# Substitutions in a minibinder against a Prevotella merdae acyltransferase

The surface covered by this binder lies at the N-terminal end of an acyltransferase from Prevotella merdae, where short strands and their connecting loops present both backbone and hydrophobic side chains. All structures and binding effects here were computed, not measured, and may be mistaken.

Target sequence: MIGNNSFICQGKESTIIFGDGFMATTSLKLISFKSVEFGKKNIFGWDCVVMDTNFHPLYDVKKKEFRKGYGPIKIGNDNWFAAQCKVMHSVSTPERCIFAFGSIITKSKSFEPYCVHGGNPIRILSHDVMLDYNHYMIDNYSE

Starting binder, 63 residues: ESSDGLRSEVKDNQLKITDEDDPDESMIFPINEQYPGAKLEFTFKGKKFEFIKDDDDELKEIK

Structure prediction before any mutation:
Amino acid sequence: MIGNNSFICQGKESTIIFGDGFMATTSLKLISFKSVEFGKKNIFGWDCVVMDTNFHPLYDVKKKEFRKGYGPIKIGNDNWFAAQCKVMHSVSTPERCIFAFGSIITKSKSFEPYCVHGGNPIRILSHDVMLDYNHYMIDNYSE
Amino acid sequence: ESSDGLRSEVKDNQLKITDEDDPDESMIFPINEQYPGAKLEFTFKGKKFEFIKDDDDELKEIK
């Protein structure tokens, strides 16, 4: 399920794969010029970006060479990306990761199952937690 | 045409997958910009659907 105001853009010869149970609420921006693969039961909150290219290569002034500004994204199973998360090029995640609101997710970090990741730079904020798909919505806001 | 009751349709810049046995369950994908050779794959209720953007600027299902 991909919600309203979402944007999907695919470059020449690119590939996007959605595993079973994929859900994004509203305003997902998904841009692939290489490849983006999602495992099963991934959930994205509002206003998320998934983007496997920076489009514009940067010139490294010390090494006198262009940096590679793109790479495949591969997301494991059962991940939850809260609203306004940004998944940049060359990111790989395992299963059962949680990414807090507004996370910027880059290839230079490794992520761990059953952990909440957040902050800038991104880091582990909490351990030993998961989204329970049998009860993943708060249905009673008392006390 | 499908033995599992799942049907795909591409219309008006949208890809729609419908479960004919449960018509309230459907999946709708916006198709905003795709260049020739772009491939889109998704699994819905255990069935894989594959599409490719052809040279005539049409998104076609690979069966």

In the starting model, binder strands 4 and 5 hydrogen-bonded to the target's backbone along I8–Q10 and S14–F18, while the binder's F29 and L40 lay against target F18. Each mutant was built on the best design so far, called the reference, and compared with it.

## K39→R

K39, in binder strand 5, used its backbone to hydrogen-bond with target Q10, S14 and I16. Once it became arginine, the predicted interaction was preserved. R39 kept those bonds and also touched target T15, with no evident benefit, so the reference stayed.

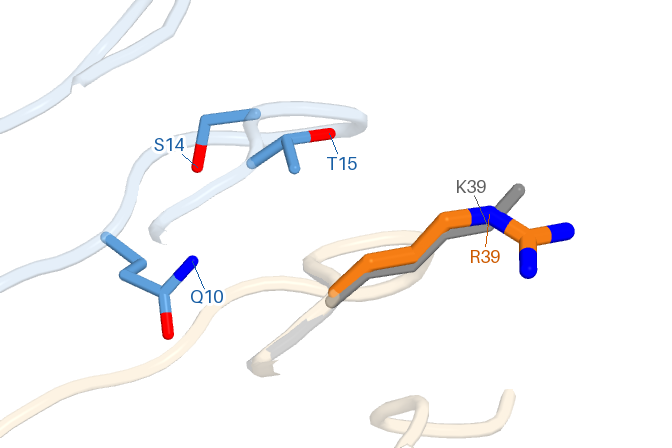
K39→R near target Q10, S14 and T15, with the old side chain gray, the new one orange and target residues blue. Here and below, any dashes link polar atoms that lie close in one sampled model; the text follows the consensus of the predictions, so the two can differ.

## Y35→F

Y35, in binder strand 4, paired its backbone with target Q10 and rested against G11 and K12. With phenylalanine, modelled binding was essentially unaffected. The ring kept these contacts and reached target F33, suggesting that the hydroxyl contributed little. Tyrosine was retained.

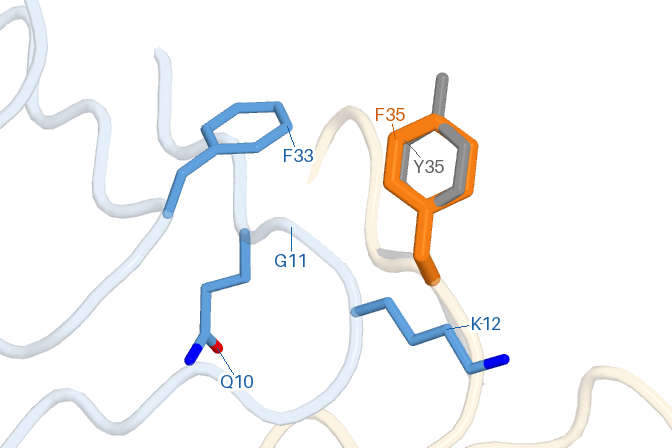
Y35→F beside target Q10, G11, K12 and F33.

## D54→T

D54, in binder strand 6, had no consistent contact with the target. When threonine went in, predicted affinity rose, and this mutant became the reference.

T54 also stayed off the interface. Elsewhere, binder F29 and P30 engaged target I8, while a few contacts dropped out, including the backbone bond from binder T43 to target F18. Threonine suits a strand better than aspartate does, so it may have steadied the fold.

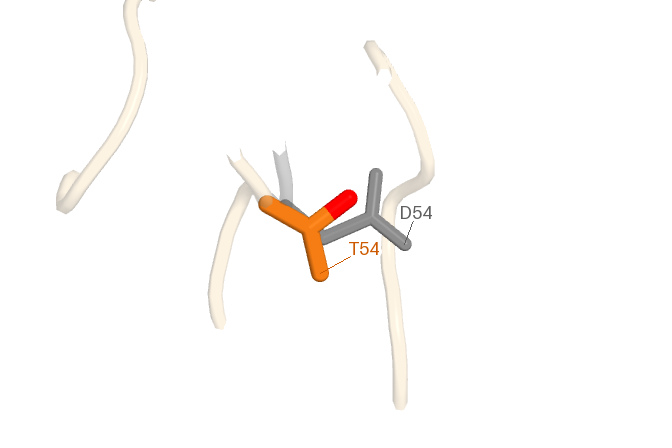
D54→T, with no target residue close enough to be drawn.

## Y35→H

The binder's Y35 still lay against target G11 and K12. Histidine here sharply reduced predicted binding and was not kept. It made the same local contacts, but the binder shifted on the target, and F29 and P30 lost their hold on target I8. The local contacts did not explain why this smaller, more polar ring moved the pose.

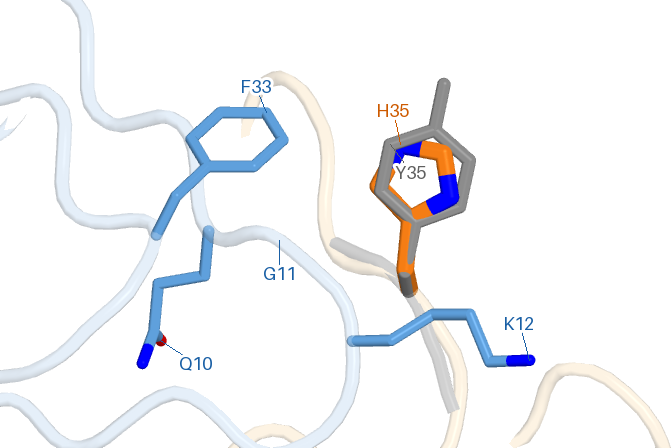
Y35→H beside target Q10, G11, K12 and F33.

## F42→V

F42, in binder strand 5, leaned on target F18. With valine, the binder ranked far above the reference in predicted binding and replaced it, carrying T54 along.

V42 only grazed F18, yet binder M27 now reached target M1, and binder I31 and N32 engaged target I8. A compact, strand-favoring side chain may have let the neighboring structure settle more closely onto the target.

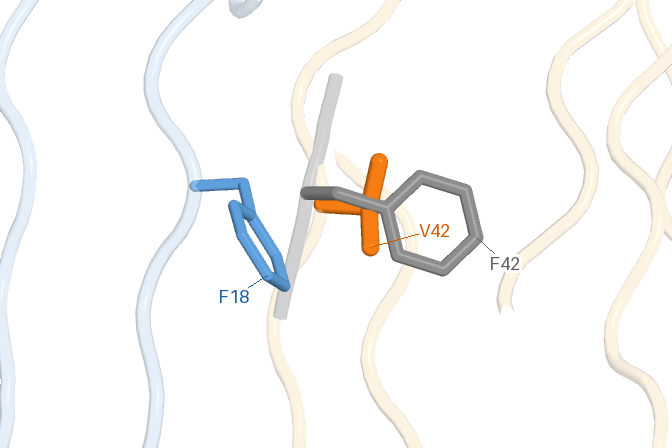
F42→V next to target F18.

## E33→N

The binder's E33, in strand 4, paired its backbone with target I8 and Q10 and touched C9. Once asparagine was introduced, the computed interaction was about as strong as before. N33 lost the I8 bond, but neighboring Q34 switched its hydrogen bond from target Q10 to I8, perhaps compensating. The reference kept glutamate.

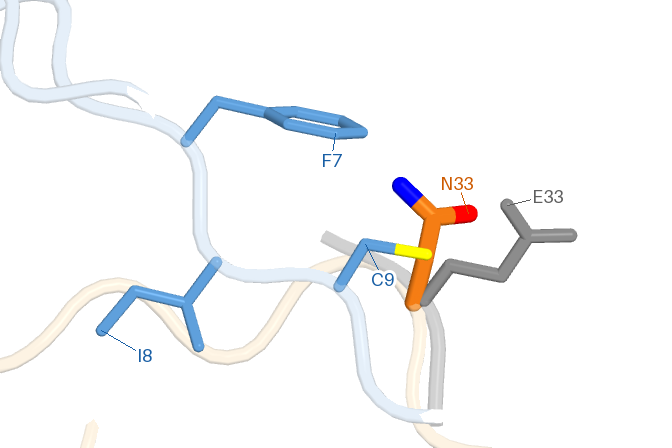
Binder E33→N near target F7, I8 and C9.

## Y35→E

The binder's Y35 flanked the target's G11–K12 loop and bonded to the Q10 backbone. Under the glutamate variant, predicted binding was largely unchanged. E35 kept these contacts, though binder F29 left target I8. No salt bridge to K12 appeared, and the ring seemed dispensable in this background. The substitution was not carried forward.

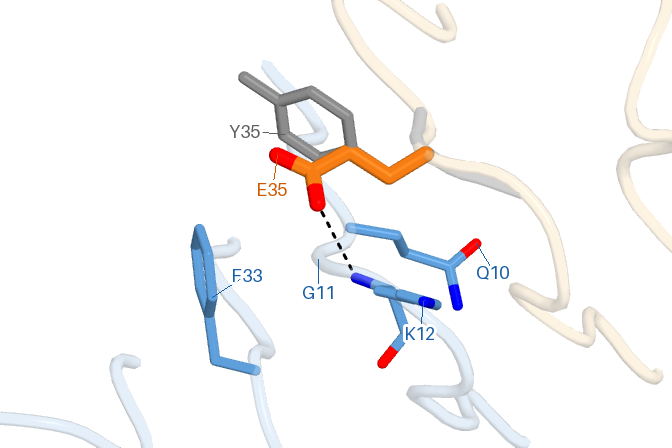
Y35→E beside target Q10, G11, K12 and F33.

## F44→D

F44, in binder strand 5, only brushed target D20. With aspartate in its place, predicted affinity fell, and phenylalanine stayed. The new carboxylate sat close to that of D20, so repulsion was a likely cause. Binder F29 also lost target I8, and binder T43 lost target G19.

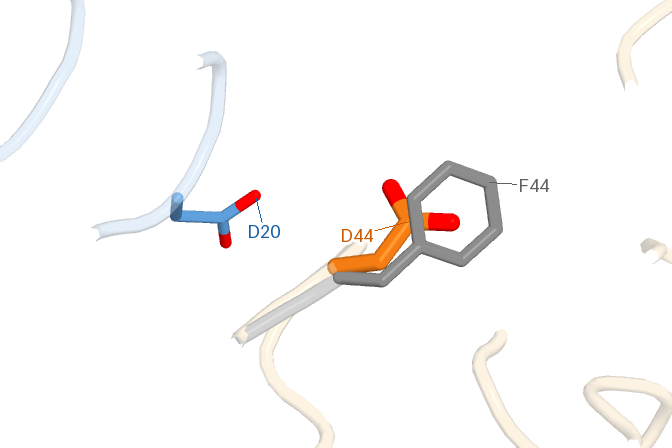
F44→D next to target D20.

## P36→E

P36, in a binder loop, made a backbone hydrogen bond with target E13. Glutamate did not appreciably alter modelled binding. That bond survived, suggesting it did not need the proline ring, while contacts around target I8 were reshuffled. The reference was unchanged.

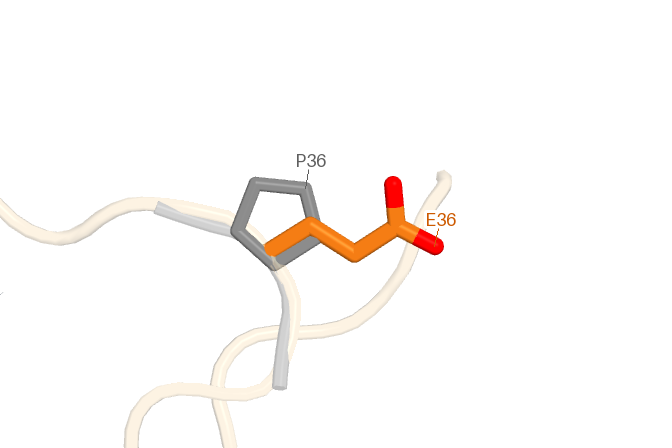
P36→E, with no target residue close enough to be drawn.

## K39→R alongside V42 and T54

The binder's K39 still held target Q10, S14 and I16 through its backbone. With arginine, the binder this time ranked above the reference in predicted binding and took its place.

R39 made the same bonds as lysine. Farther away, binder M27 and P30 gained contact with target I2, and P30 with F7, while binder I31 and N32 gave up contacts with I8. Since the same substitution had been neutral earlier, its benefit appeared indirect and dependent on the background.

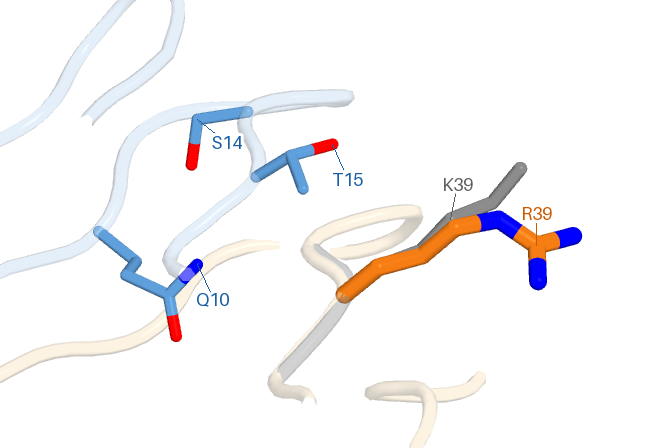
K39→R near target Q10, S14 and T15.

## S26→Y

S26, in the binder loop just before M27, made no lasting target contact. Once it became tyrosine, the predicted interaction was undermined, and serine was kept. Y26 found no partner, while M27 lost target M1 and I2, and P30 lost target F7. The bulky ring may have disturbed the adjoining strand.

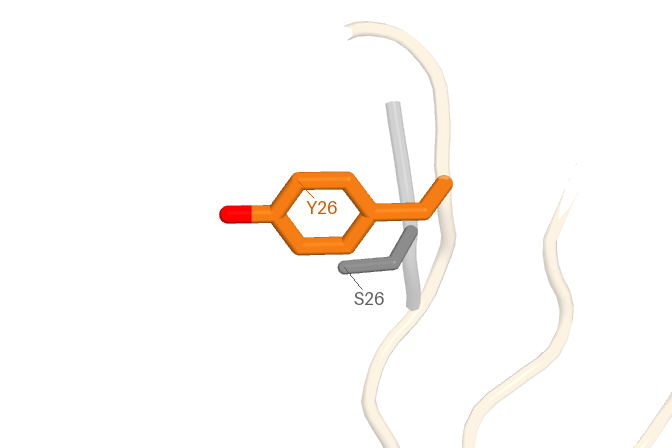
S26→Y, with no target residue close enough to be drawn.

## V10→T

The binder's V10, in strand 1, lay away from the interface. The threonine variant was disfavored in the predictions and set aside. T10 did not reach the target either, but binder P30 lost target F7. Swapping a methyl for a hydroxyl may have loosened the binder's own packing.

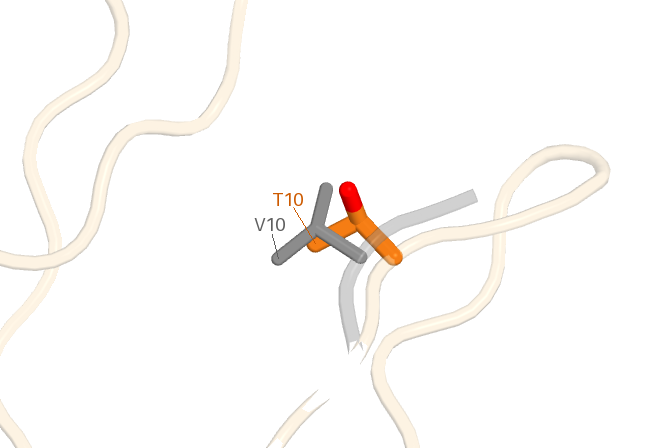
Binder V10→T, with no target residue close enough to be drawn.

## Y35→E alongside R39

The binder's Y35 remained against target G11 and K12. When glutamate went into this reference, predicted affinity dropped, so tyrosine stayed. Local contacts were again intact, but binder M27 lost target I2 and F22, and P30 lost F7. Tolerance for glutamate seemed to depend on the rest of the binder.

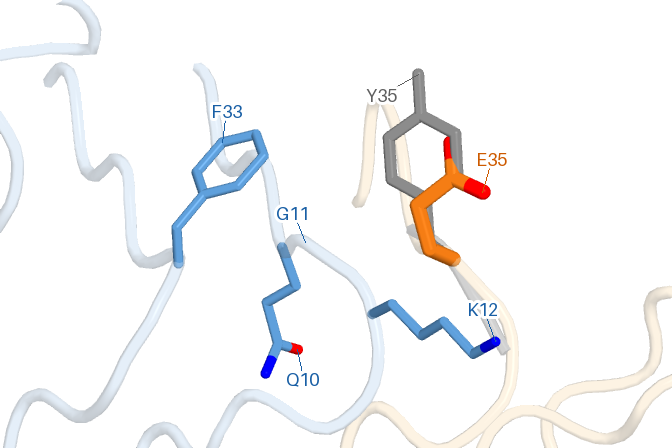
Y35→E beside target Q10, G11, K12 and F33.

## T43→Y

T43, in binder strand 5, paired its backbone with target F18 and touched G19 and D20. Tyrosine greatly reduced predicted binding and was discarded. It kept those contacts and added target I17, but binder M27 lost I2 and F22, and P30 lost F7. Accommodating the large ring may have displaced that part of the binder.

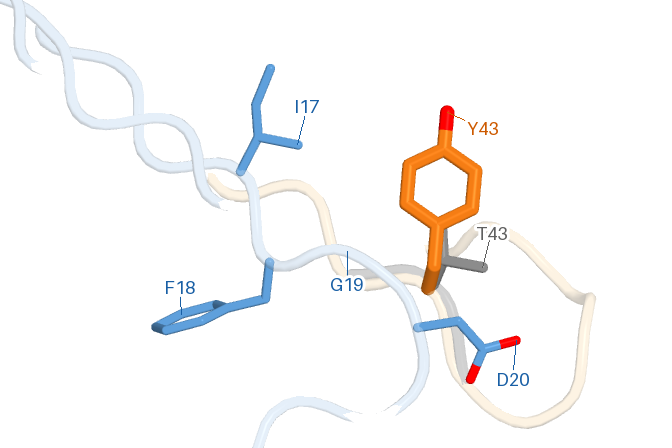
T43→Y against target I17, F18, G19 and D20.

## Y35→Q

The binder's Y35 bonded to target Q10 and covered G11 and K12. With glutamine, the binder ranked below the reference in predicted binding, and tyrosine remained. Q35 preserved the local contacts, but M27 and P30 suffered the same losses as with the latest glutamate mutant. As glutamine is neutral, negative charge was unlikely to be the whole explanation.

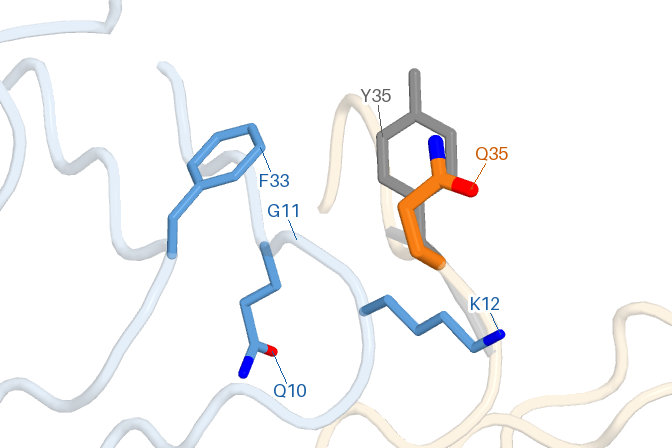
Y35→Q beside target Q10, G11, K12 and F33.

## L40→I

L40, in binder strand 5, nestled against target I16 and F18. Once it became isoleucine, the modelled interaction weakened, so leucine was retained. I40 kept F18 but traded I16 for target Q10, and binder M27 and P30 lost contacts too. Branching nearer the backbone probably fitted this hydrophobic patch less well.

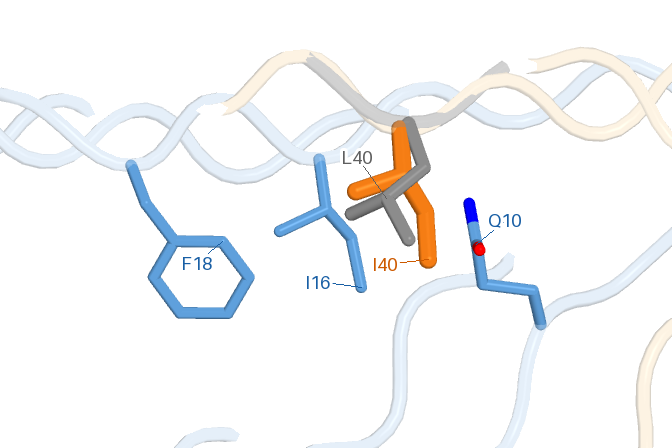
L40→I near target Q10, I16 and F18.

## R39→N

The binder's R39 made backbone bonds to target Q10, S14 and I16. Under the asparagine variant, predicted binding was poorer, and arginine stayed. Those bonds persisted, but binder M27, F29 and P30 lost target I2, I8 and F7, respectively. Asparagine, less suited to strands than lysine or arginine, may have supported the pairing less well.

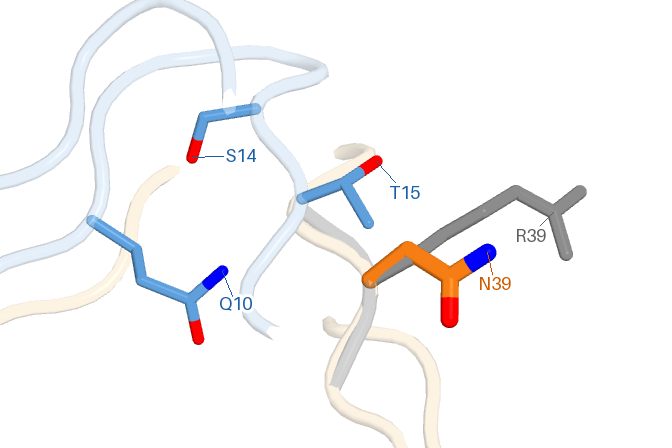
R39→N near target Q10, S14 and T15.

## The resulting design

The best design combined D54→T, F42→V and K39→R. Its predicted binding was far better than that of the starting binder, and its interface was modelled with confidence.

Final sequence: ESSDGLRSEVKDNQLKITDEDDPDESMIFPINEQYPGARLEVTFKGKKFEFIKTDDDELKEIK

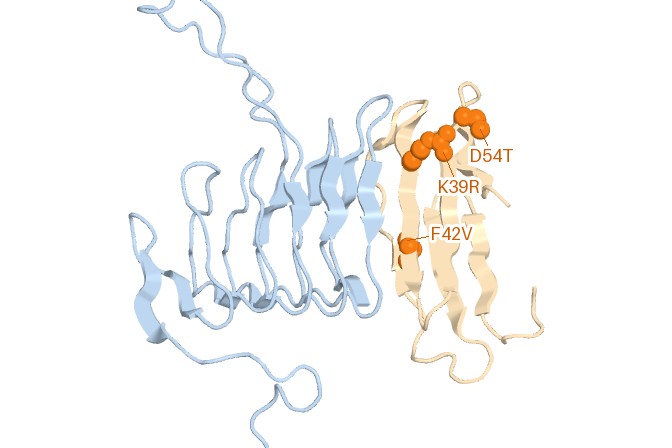
The whole final complex, with the target pale blue, the binder pale orange and side chains that differ from the start as orange spheres.

## What this target wants

The predictions favored a binder that pairs its backbone with the target: residues 30–36 along target I8, Q10 and E13, and residues 39, 41 and 43 along S14, I16 and F18, with 45 and 46 bonding to D20. Hydrophobic side chains completed the interface, with binder M27, F29 and P30 covering the region around target I2, F7 and I8, and L40 meeting I16 and F18.

Within the binder, they favored compact valine at 42, threonine at 43 and 54, leucine at 40 and, in the later background, arginine at 39. Tyrosine was the safest choice at 35, although phenylalanine matched it early on. Positions 33 and 36 tolerated the polar replacements tried.

They disfavored an acid at 44 near target D20, tyrosine at 26 or 43, threonine at 10, asparagine at 39, isoleucine at 40, and histidine or glutamine at 35, where glutamate was also unreliable. An added local contact was no guarantee of better predicted binding, so each substitution is best judged across the whole interface and in its current background.